Client: The target is FlgN protein from Eubacteriales: MTAEQYVQKLNELSAKKLEGLREIFNLTEKQGTVIVEDNIEELQKNIDAKQLQMDMIDELDQAFEVYFTRLKSLLGVTSLEDVKMADLNGTAQLKQVITSIYNITKQIQEIEGENNNKVRDILNKLSSEIRQVKQGKIVNNGYNIGSKLPQQSFYFDKKK

The starting minibinder is: NSRKRLMLLLLKQLMWIAAFFEFLIEDDDDDDDDDEEEEEEEEEEIEEIEELAEEVIEVLNEL

A model of the two together, with the target as the first chain:
């Protein structure tokens, strides 16, 4: 394999990783909606799909390391006079793809943080409602007085 | 858990990106005096990547 053929291989691997990361971003963004809608089945499918993309990316990273190590060896042991990686055809595109990987990685971190805040807010709200129910339950357990406490719904089930 | 795995993946990507650009700077650079402004820009980009990596590490320490 020539040095430029190695660079082409690195571009192919990086482009596939970028696609995988874009899918992870899409799934993570969708997860934010699914969390609010309390759709456990869809949430599990979403999580599973992200795991598959992460598995693929792990494999792509292993392959990238193999080809990158070979490229470094080739450049170091051959008398490619005045030929550095930056001078190889395809390096500029590789830099551009890797910059795109940085940008999407940053976006994934941001949206995942937003999703985590949503989960934290839901959990805080549930903890507060459970505490209110326990306080009301202590009173109600002493009395089954017909204060029309909703047999049909409590605050948790009613949405306006 | 799935959030921890995702954050580890992101950290791995940031370290990988930083290492790649550091290699390109070292490989290409015998120009210790030619374009200080461009070199500073490239170093600032790597610093930005490393700062984000530190943010991800802080999240991981809380998981």
């Amino acid at each position: 394999m020539t040095a430029e053929q190695y660079v082409q291989k690195l571009n192919e691997l990086s482009a596939k990783k970028l696609e995988g990361l874009r899918e992870i971003f899409n799934l993570t963004e969708k997860q934010g909606t699914v969390i609010v809608e309390d759709n456990i089945e869809e949430l599990q499918k979403n999580i599973d799909a992200k795991q598959l993309q992460m598995d693929m990316i792990d494999e792509l990273d292993q392959a990238f390391e193999v080809y990158f190590t070979r490229l470094k060896s080739l450049l170091g042991v051959t008398s490619l006079e005045d030929v550095k990686m930056a001078d190889l055809n395809g390096t500029a595109q590789l830099k551009q793809v890797i910059t795109s990987i940085y940008n999407i990685t940053k976006q994934i971190q941001e949206i995942e943080g937003e999703n985590n805040n949503k989960v934290r807010d839901i959990l805080n709200k549930l903890s507060s409602e459970i505490r209110q129910v326990k306080q009301g339950k202590i009173v109600n357990n002493g009395y089954n007085i017909g204060s029309k406490l909703p047999q049909q719904s409590f605050y948790f089930d009613k949405k306006k | 858990n799935s959030r921890k795995r995702l954050m580890l993946l992101l950290l791995k990507q940031l370290m990988w990106i930083a290492a790649f650009f550091e290699f390109l700077i070292e490989d290409d650079d015998d120009d210790d005096d030619d374009d200080e402004e461009e070199e500073e820009e490239e170093e600032e980009e790597i610093e930005e990547i490393e700062e984000l990596a530190e943010e991800v590490i802080e999240v991981l320490n809380e998981l």

Where do they meet?

Consultant: The binder's first helix lies along a largely hydrophobic stretch of the target's helices, including M54, F68, M85, I98 and I108, bordered by charged residues. Its second helix reaches target Y102 and K106. Every structure and outcome here is computed, with no binding measured. Each step is compared with the parent, the best design so far, and only edits that improve on it carry forward.

Client: Would R5L hurt how this binder sticks to the target?

Consultant: Yes, it's predicted to hurt badly. In the first helix, R5 forms salt bridges with target D55 and D58, hydrogen-bonds to Q51 and rests on M54. With leucine, no reliable pose emerges, probably because it cannot satisfy those polar partners.

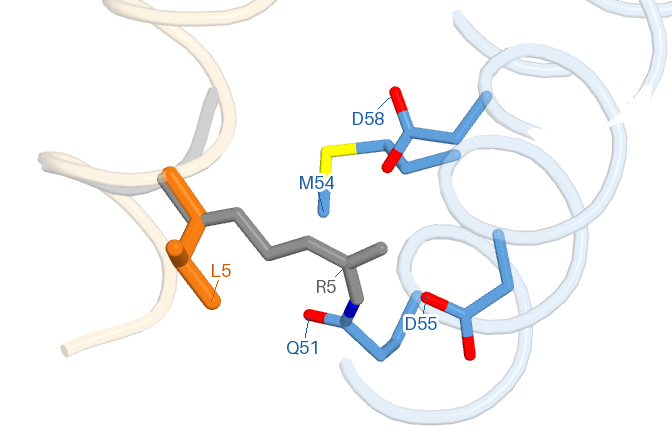
R5L beside target Q51, M54, D55 and D58, with the old side chain gray, the new one orange and target residues blue. Only one of the repeated predictions is pictured each time, with dashes for its possible hydrogen bonds; only those that persist from model to model count as bonds in the text.

Client: Suppose F21Y/D30N/E48I goes in. What happens to binding?

Consultant: Predicted binding decreases. F21 packs against target K95 and I98, which tyrosine only grazes. Loop residue D30 loses its salt bridge to target K84, and second-helix E48 loses its bonds to target Y102 and K106. New contacts elsewhere apparently fail to compensate, though no single edit can be blamed.

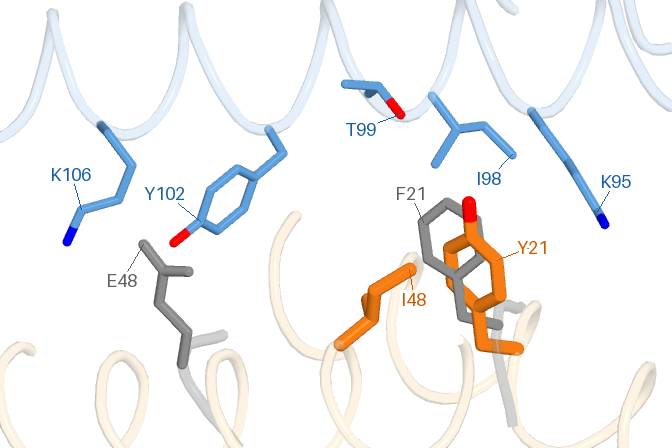
F21Y and E48I with target K95, I98, T99, Y102 and K106.

Client: Weaker or stronger: the binder with E42D?

Consultant: Neither, by prediction. This second-helix position has no lasting target contact with either acid, and the edit preserves its charge.

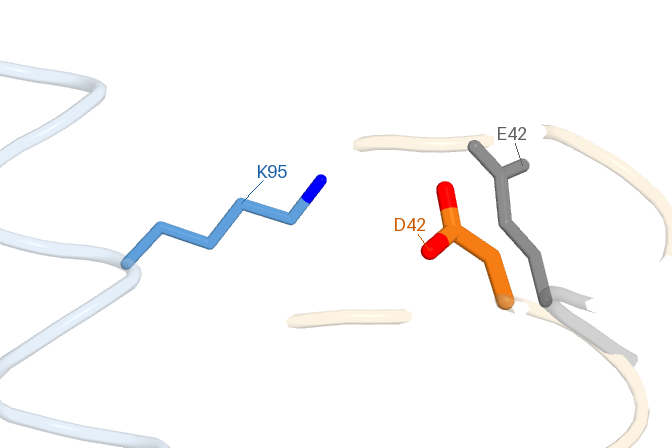
E42D with target K95.

Client: Is R3A/F23Q/L52V a stronger binder than the parent?

Consultant: No, it's predicted to be far weaker, with no dependable pose. In the parent, R3 pairs with target E112, F23 lies against target F68, K72 and M85, and L52 meets target Y102 and K106. Removing charge and hydrophobic bulk could weaken all three patches, but their shares are unresolved.

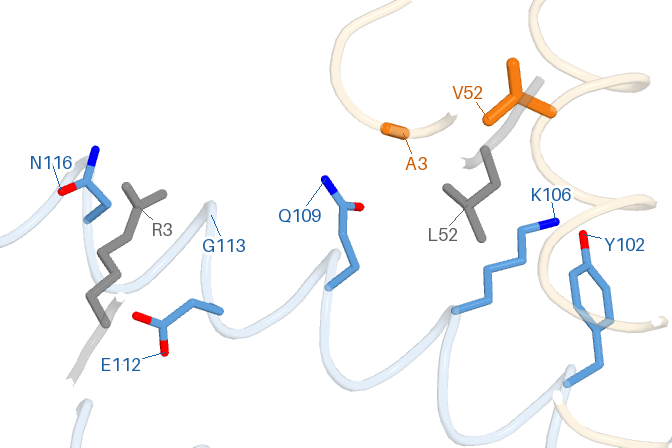
R3A and L52V laid onto the parent's pose, near target Y102, K106, E112 and N116.

Client: Does L63A help or hurt?

Consultant: It's expected to hurt. The binder's last residue has no stable target contact before or after. Elsewhere, binder E48 lets go of target Y102 and K106, while binder E42 pairs with target K95. The contacts don't explain this distant effect.

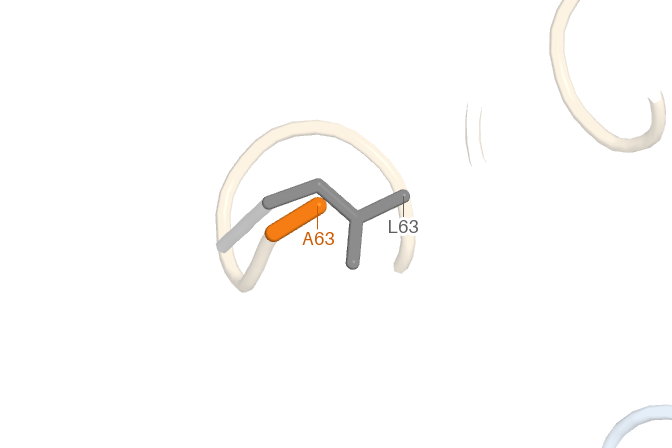
L63A, with no target residue close enough to draw.

Client: Is D30A expected to keep, gain or lose binding?

Consultant: It's expected to keep it. The loop's salt bridge to target K84 gives way to a faint touch, suggesting that this pairing contributes little.

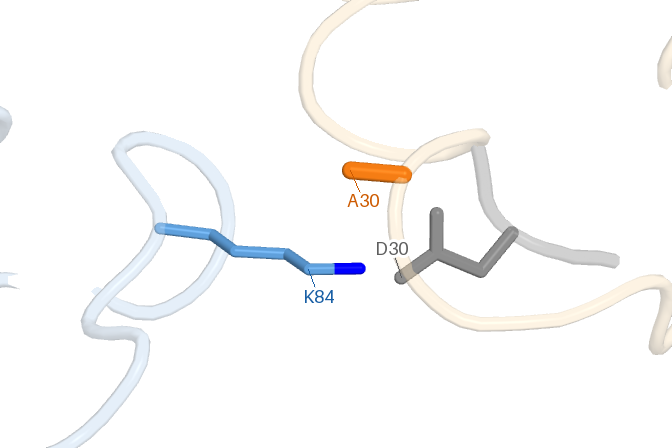
D30A with target K84.

Client: Would L14V hurt the binder's hold?

Consultant: Yes, the predicted loss is large. Midway along the first helix, L14 sits against target Y102 and T105, whereas valine just brushes T105. The pose shifts, and binder E48 loses target Y102 and K106. Leucine's longer reach probably helps seat both helices.

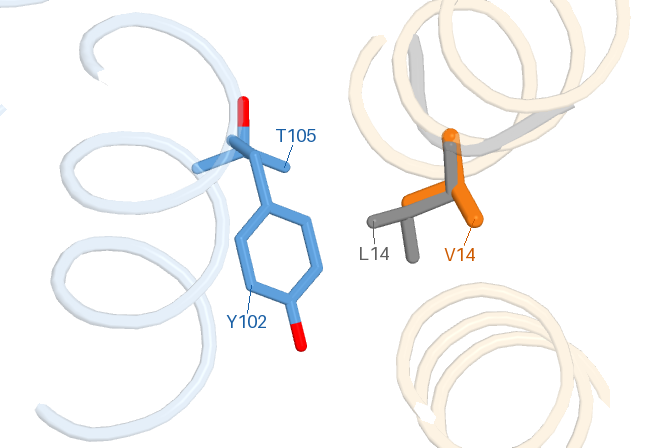
L14V with target Y102 and T105.

Client: What happens to binding with L10F?

Consultant: Computed binding drops sharply. First-helix L10 nestles among target T105, I108 and Q109, and phenylalanine leaves no convincing pose. Its rigid ring may not fit that space.

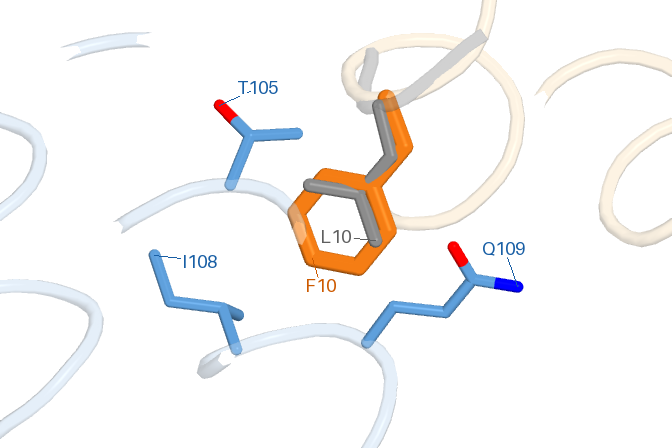
L10F with target T105, I108 and Q109.

Client: Weaker or stronger with R3H?

Consultant: Much weaker, in the prediction. Histidine still touches target E112 and N116, but a hydrogen bond replaces the salt bridge to E112. Other contacts rearrange, with binder E48 losing target Y102. The start of the first helix seems to need arginine's charge or reach.

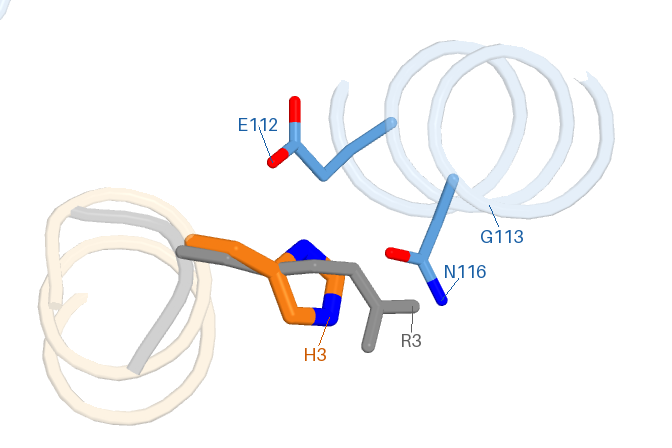
R3H with target E112, G113 and N116.

Client: Is M7I/F21Y/F23V stronger than the parent?

Consultant: No, it's modelled as far weaker, and its placement is uncertain. The parent's M7 touches target E112, while its F21 and F23 cover the target's I98 and F68 patches. Isoleucine and valine branch near the backbone, which suits helices less well, but the edits' effects cannot be separated.

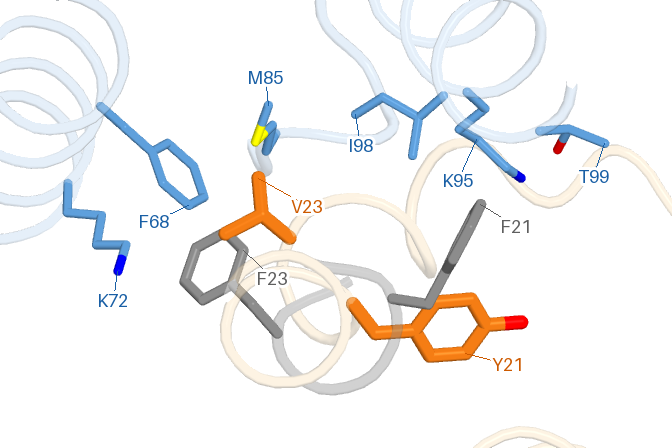
F23V and F21Y laid onto the parent's pose, near target F68, K72, M85, K95 and I98.

Client: Does Q13F/F23W/E55H help or hurt?

Consultant: It's predicted to hurt greatly, leaving no trustworthy pose. Phenylalanine cannot make binder Q13's hydrogen bonds to target K17 and D61, and tryptophan may crowd the patch around target F68. Binder E55 has no steady contact to lose, though any of the three could contribute.

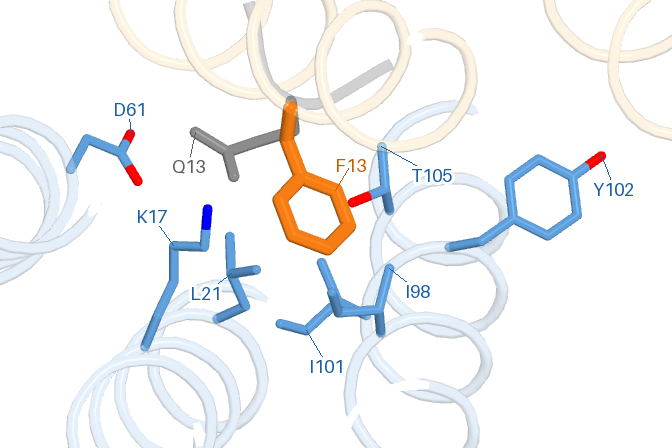
Q13F laid onto the parent's pose, near target K17, L21, D61 and I101.

Client: Should L10A keep, gain or lose binding?

Consultant: It's expected to lose a great deal, with no settled pose. Alanine probably leaves a gap against target T105, I108 and Q109. Since phenylalanine also fares badly, the site appears to favor leucine's size and shape.

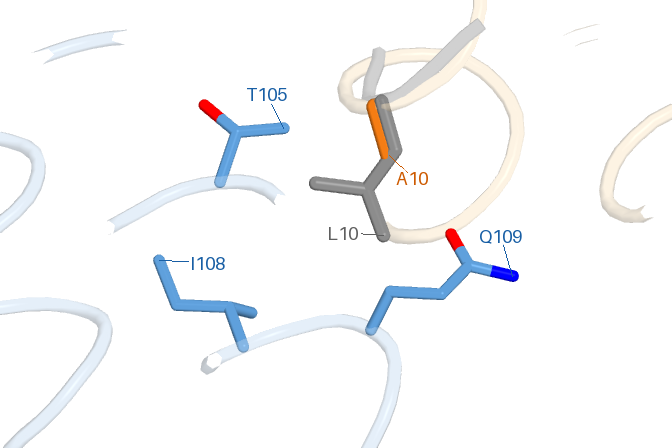
L10A with target T105, I108 and Q109.

Client: Would N1S/S2P/E39I hurt binding?

Consultant: No, it's actually predicted to help, so this becomes the parent. Binder S2 only skims target I47, Q51 and M54, while proline settles against I47 and may steady the start of the helix. Binder positions 1 and 39 have no lasting target contact either way. Proline is a plausible cause, but the credit belongs to the set.

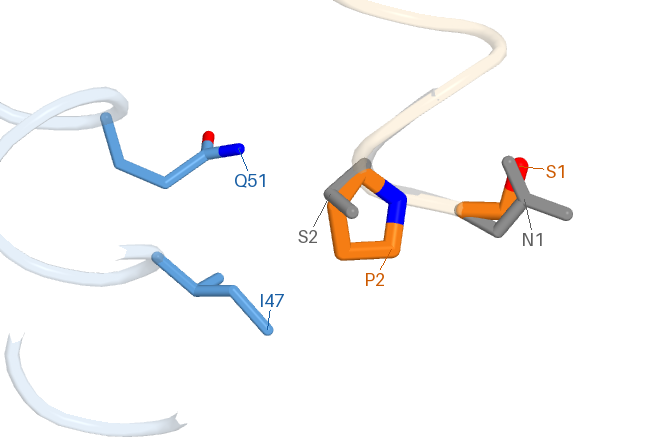
S2P and N1S with target I47 and Q51.

Client: Suppose E45F is added. What happens to binding?

Consultant: Predicted binding increases, and the edit joins the parent. Glutamate has no stable target contact here on the second helix, whereas phenylalanine lies against target Y102. Binder E42 also gains a salt bridge to target K95. Covering more of the tyrosine's ring probably helps.

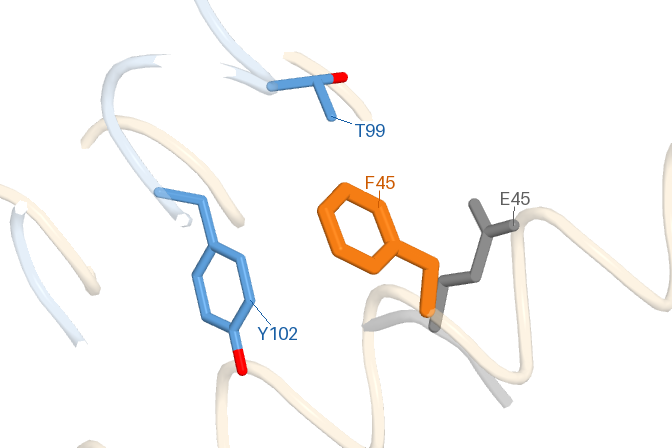
E45F with target T99 and Y102.

Client: Weaker or stronger with D31S/E42D/L63A?

Consultant: Neither, as modelled. Binder loop position 31 stays free of the target, D42 keeps the bridge to target K95, and alanine drops a faint touch on target D157. Why L63A is tolerated here, when it hurts alone in the starting design, is unclear.

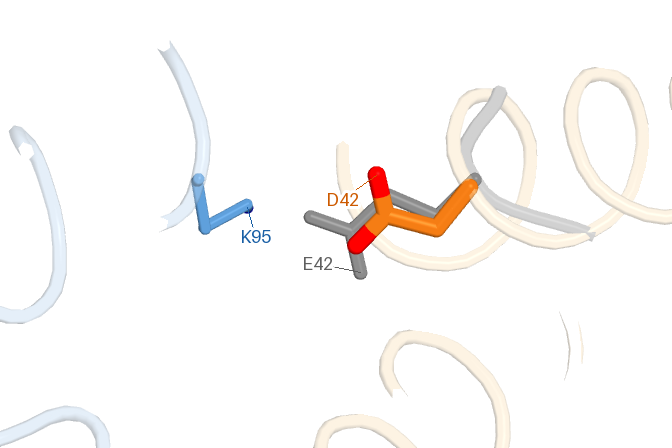
E42D with target K95.

Client: Is L9F/D31S/E42D stronger than the parent?

Consultant: No, it's predicted to be equivalent. In the first helix, F9 keeps leucine's contacts with target M54 and I57 and adds L21 and I24. Binder S31 remains free and D42 still pairs with target K95. Binder R3 loses some contacts, perhaps offsetting the gain.

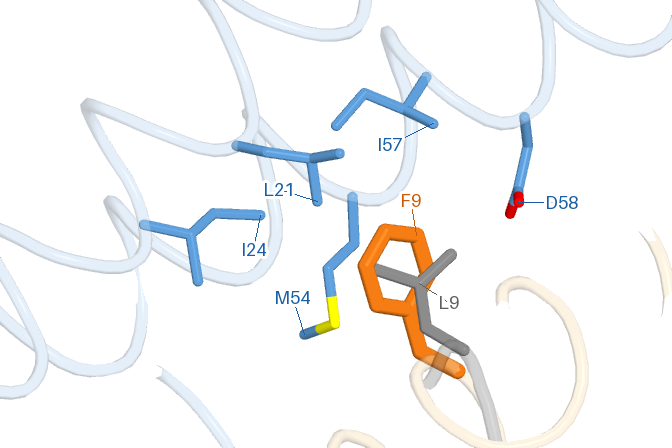
L9F with target L21, I24, M54 and I57.

Client: Does I17V/L24I/E42D help or hurt?

Consultant: Neither, by prediction. Binder V17 gives up target I101 but retains I98 and Y102. Binder I24 meets target M85 and K95 as leucine does, and the salt bridge from position 42 survives. These conservative edits seem to preserve enough packing.

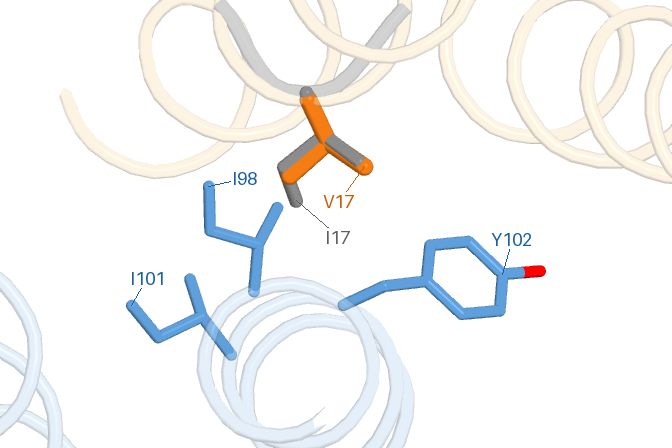
I17V with target I98, I101 and Y102.

Client: Is L9F alone likely to keep, gain or lose binding?

Consultant: It's expected to keep it. The ring again reaches target L21 and I24, but binder L6 stops packing against target M54 and I108, as does binder R3 against target E112. The extra bulk apparently trades one contact for another.

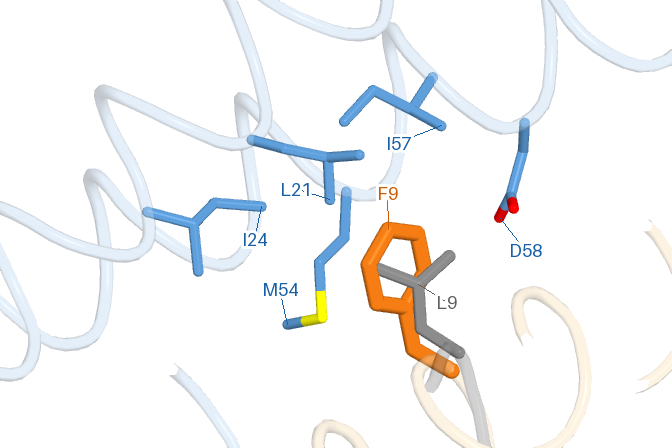
L9F with target L21, I24, M54 and I57.

Client: Would E42D alone hurt this parent?

Consultant: No real effect is predicted. The shorter acid still reaches target K95, which binder E38 now also engages, while binder R3 slips off target Y155. Either acid seems adequate.

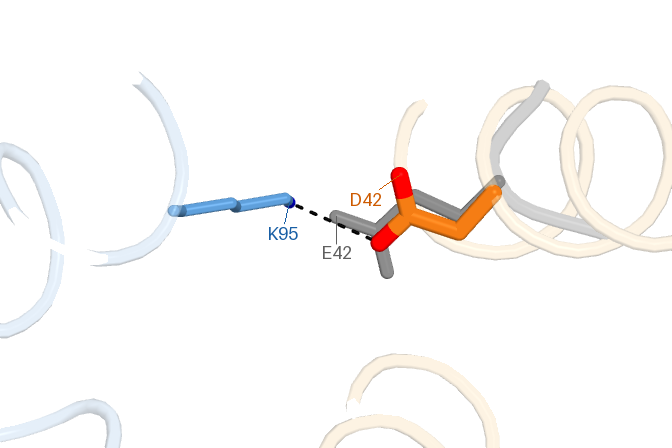
E42D with target K95.

Client: Which design is best overall?

Consultant: The one carrying N1S/S2P/E39I/E45F, which has a confidently modelled interface and is predicted to bind better than the start: SPRKRLMLLLLKQLMWIAAFFEFLIEDDDDDDDDDEEEIEEEEEFIEEIEELAEEVIEVLNEL

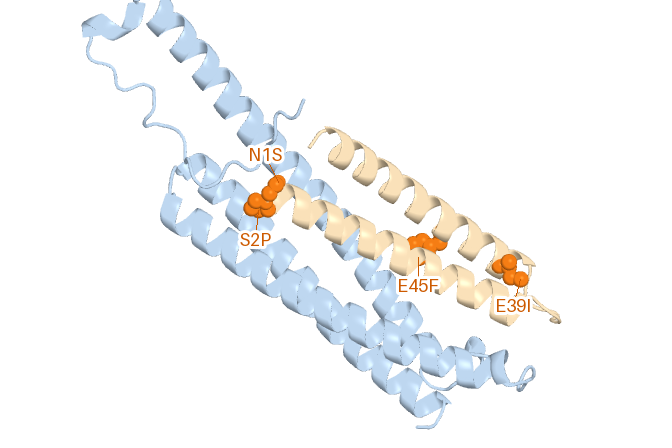
The final complex, with the target pale blue, the binder pale orange and side chains that differ from the start as orange spheres.

Client: What does this target want from a binder?

Consultant: The predictions favor arginines at binder positions 3 and 5, facing target E112 and the D55 and D58 pair respectively, and leucines at 10 and 14, around target T105. On the second helix, they favor aromatic F45 against target Y102, alongside E48, whose bond to that tyrosine disappears in several poorer variants. P2 suits the first helix's start, though it is never tried alone.

The modelled interface also uses the binder's polar Q13 and aromatic W16, F20, F21 and F23, whose individual contributions remain untested. Binder positions 9, 17, 24, 30 and 42 tolerate some change. The predictions argue against replacing those arginines with uncharged residues, shortening L14, or making L10 much larger or smaller.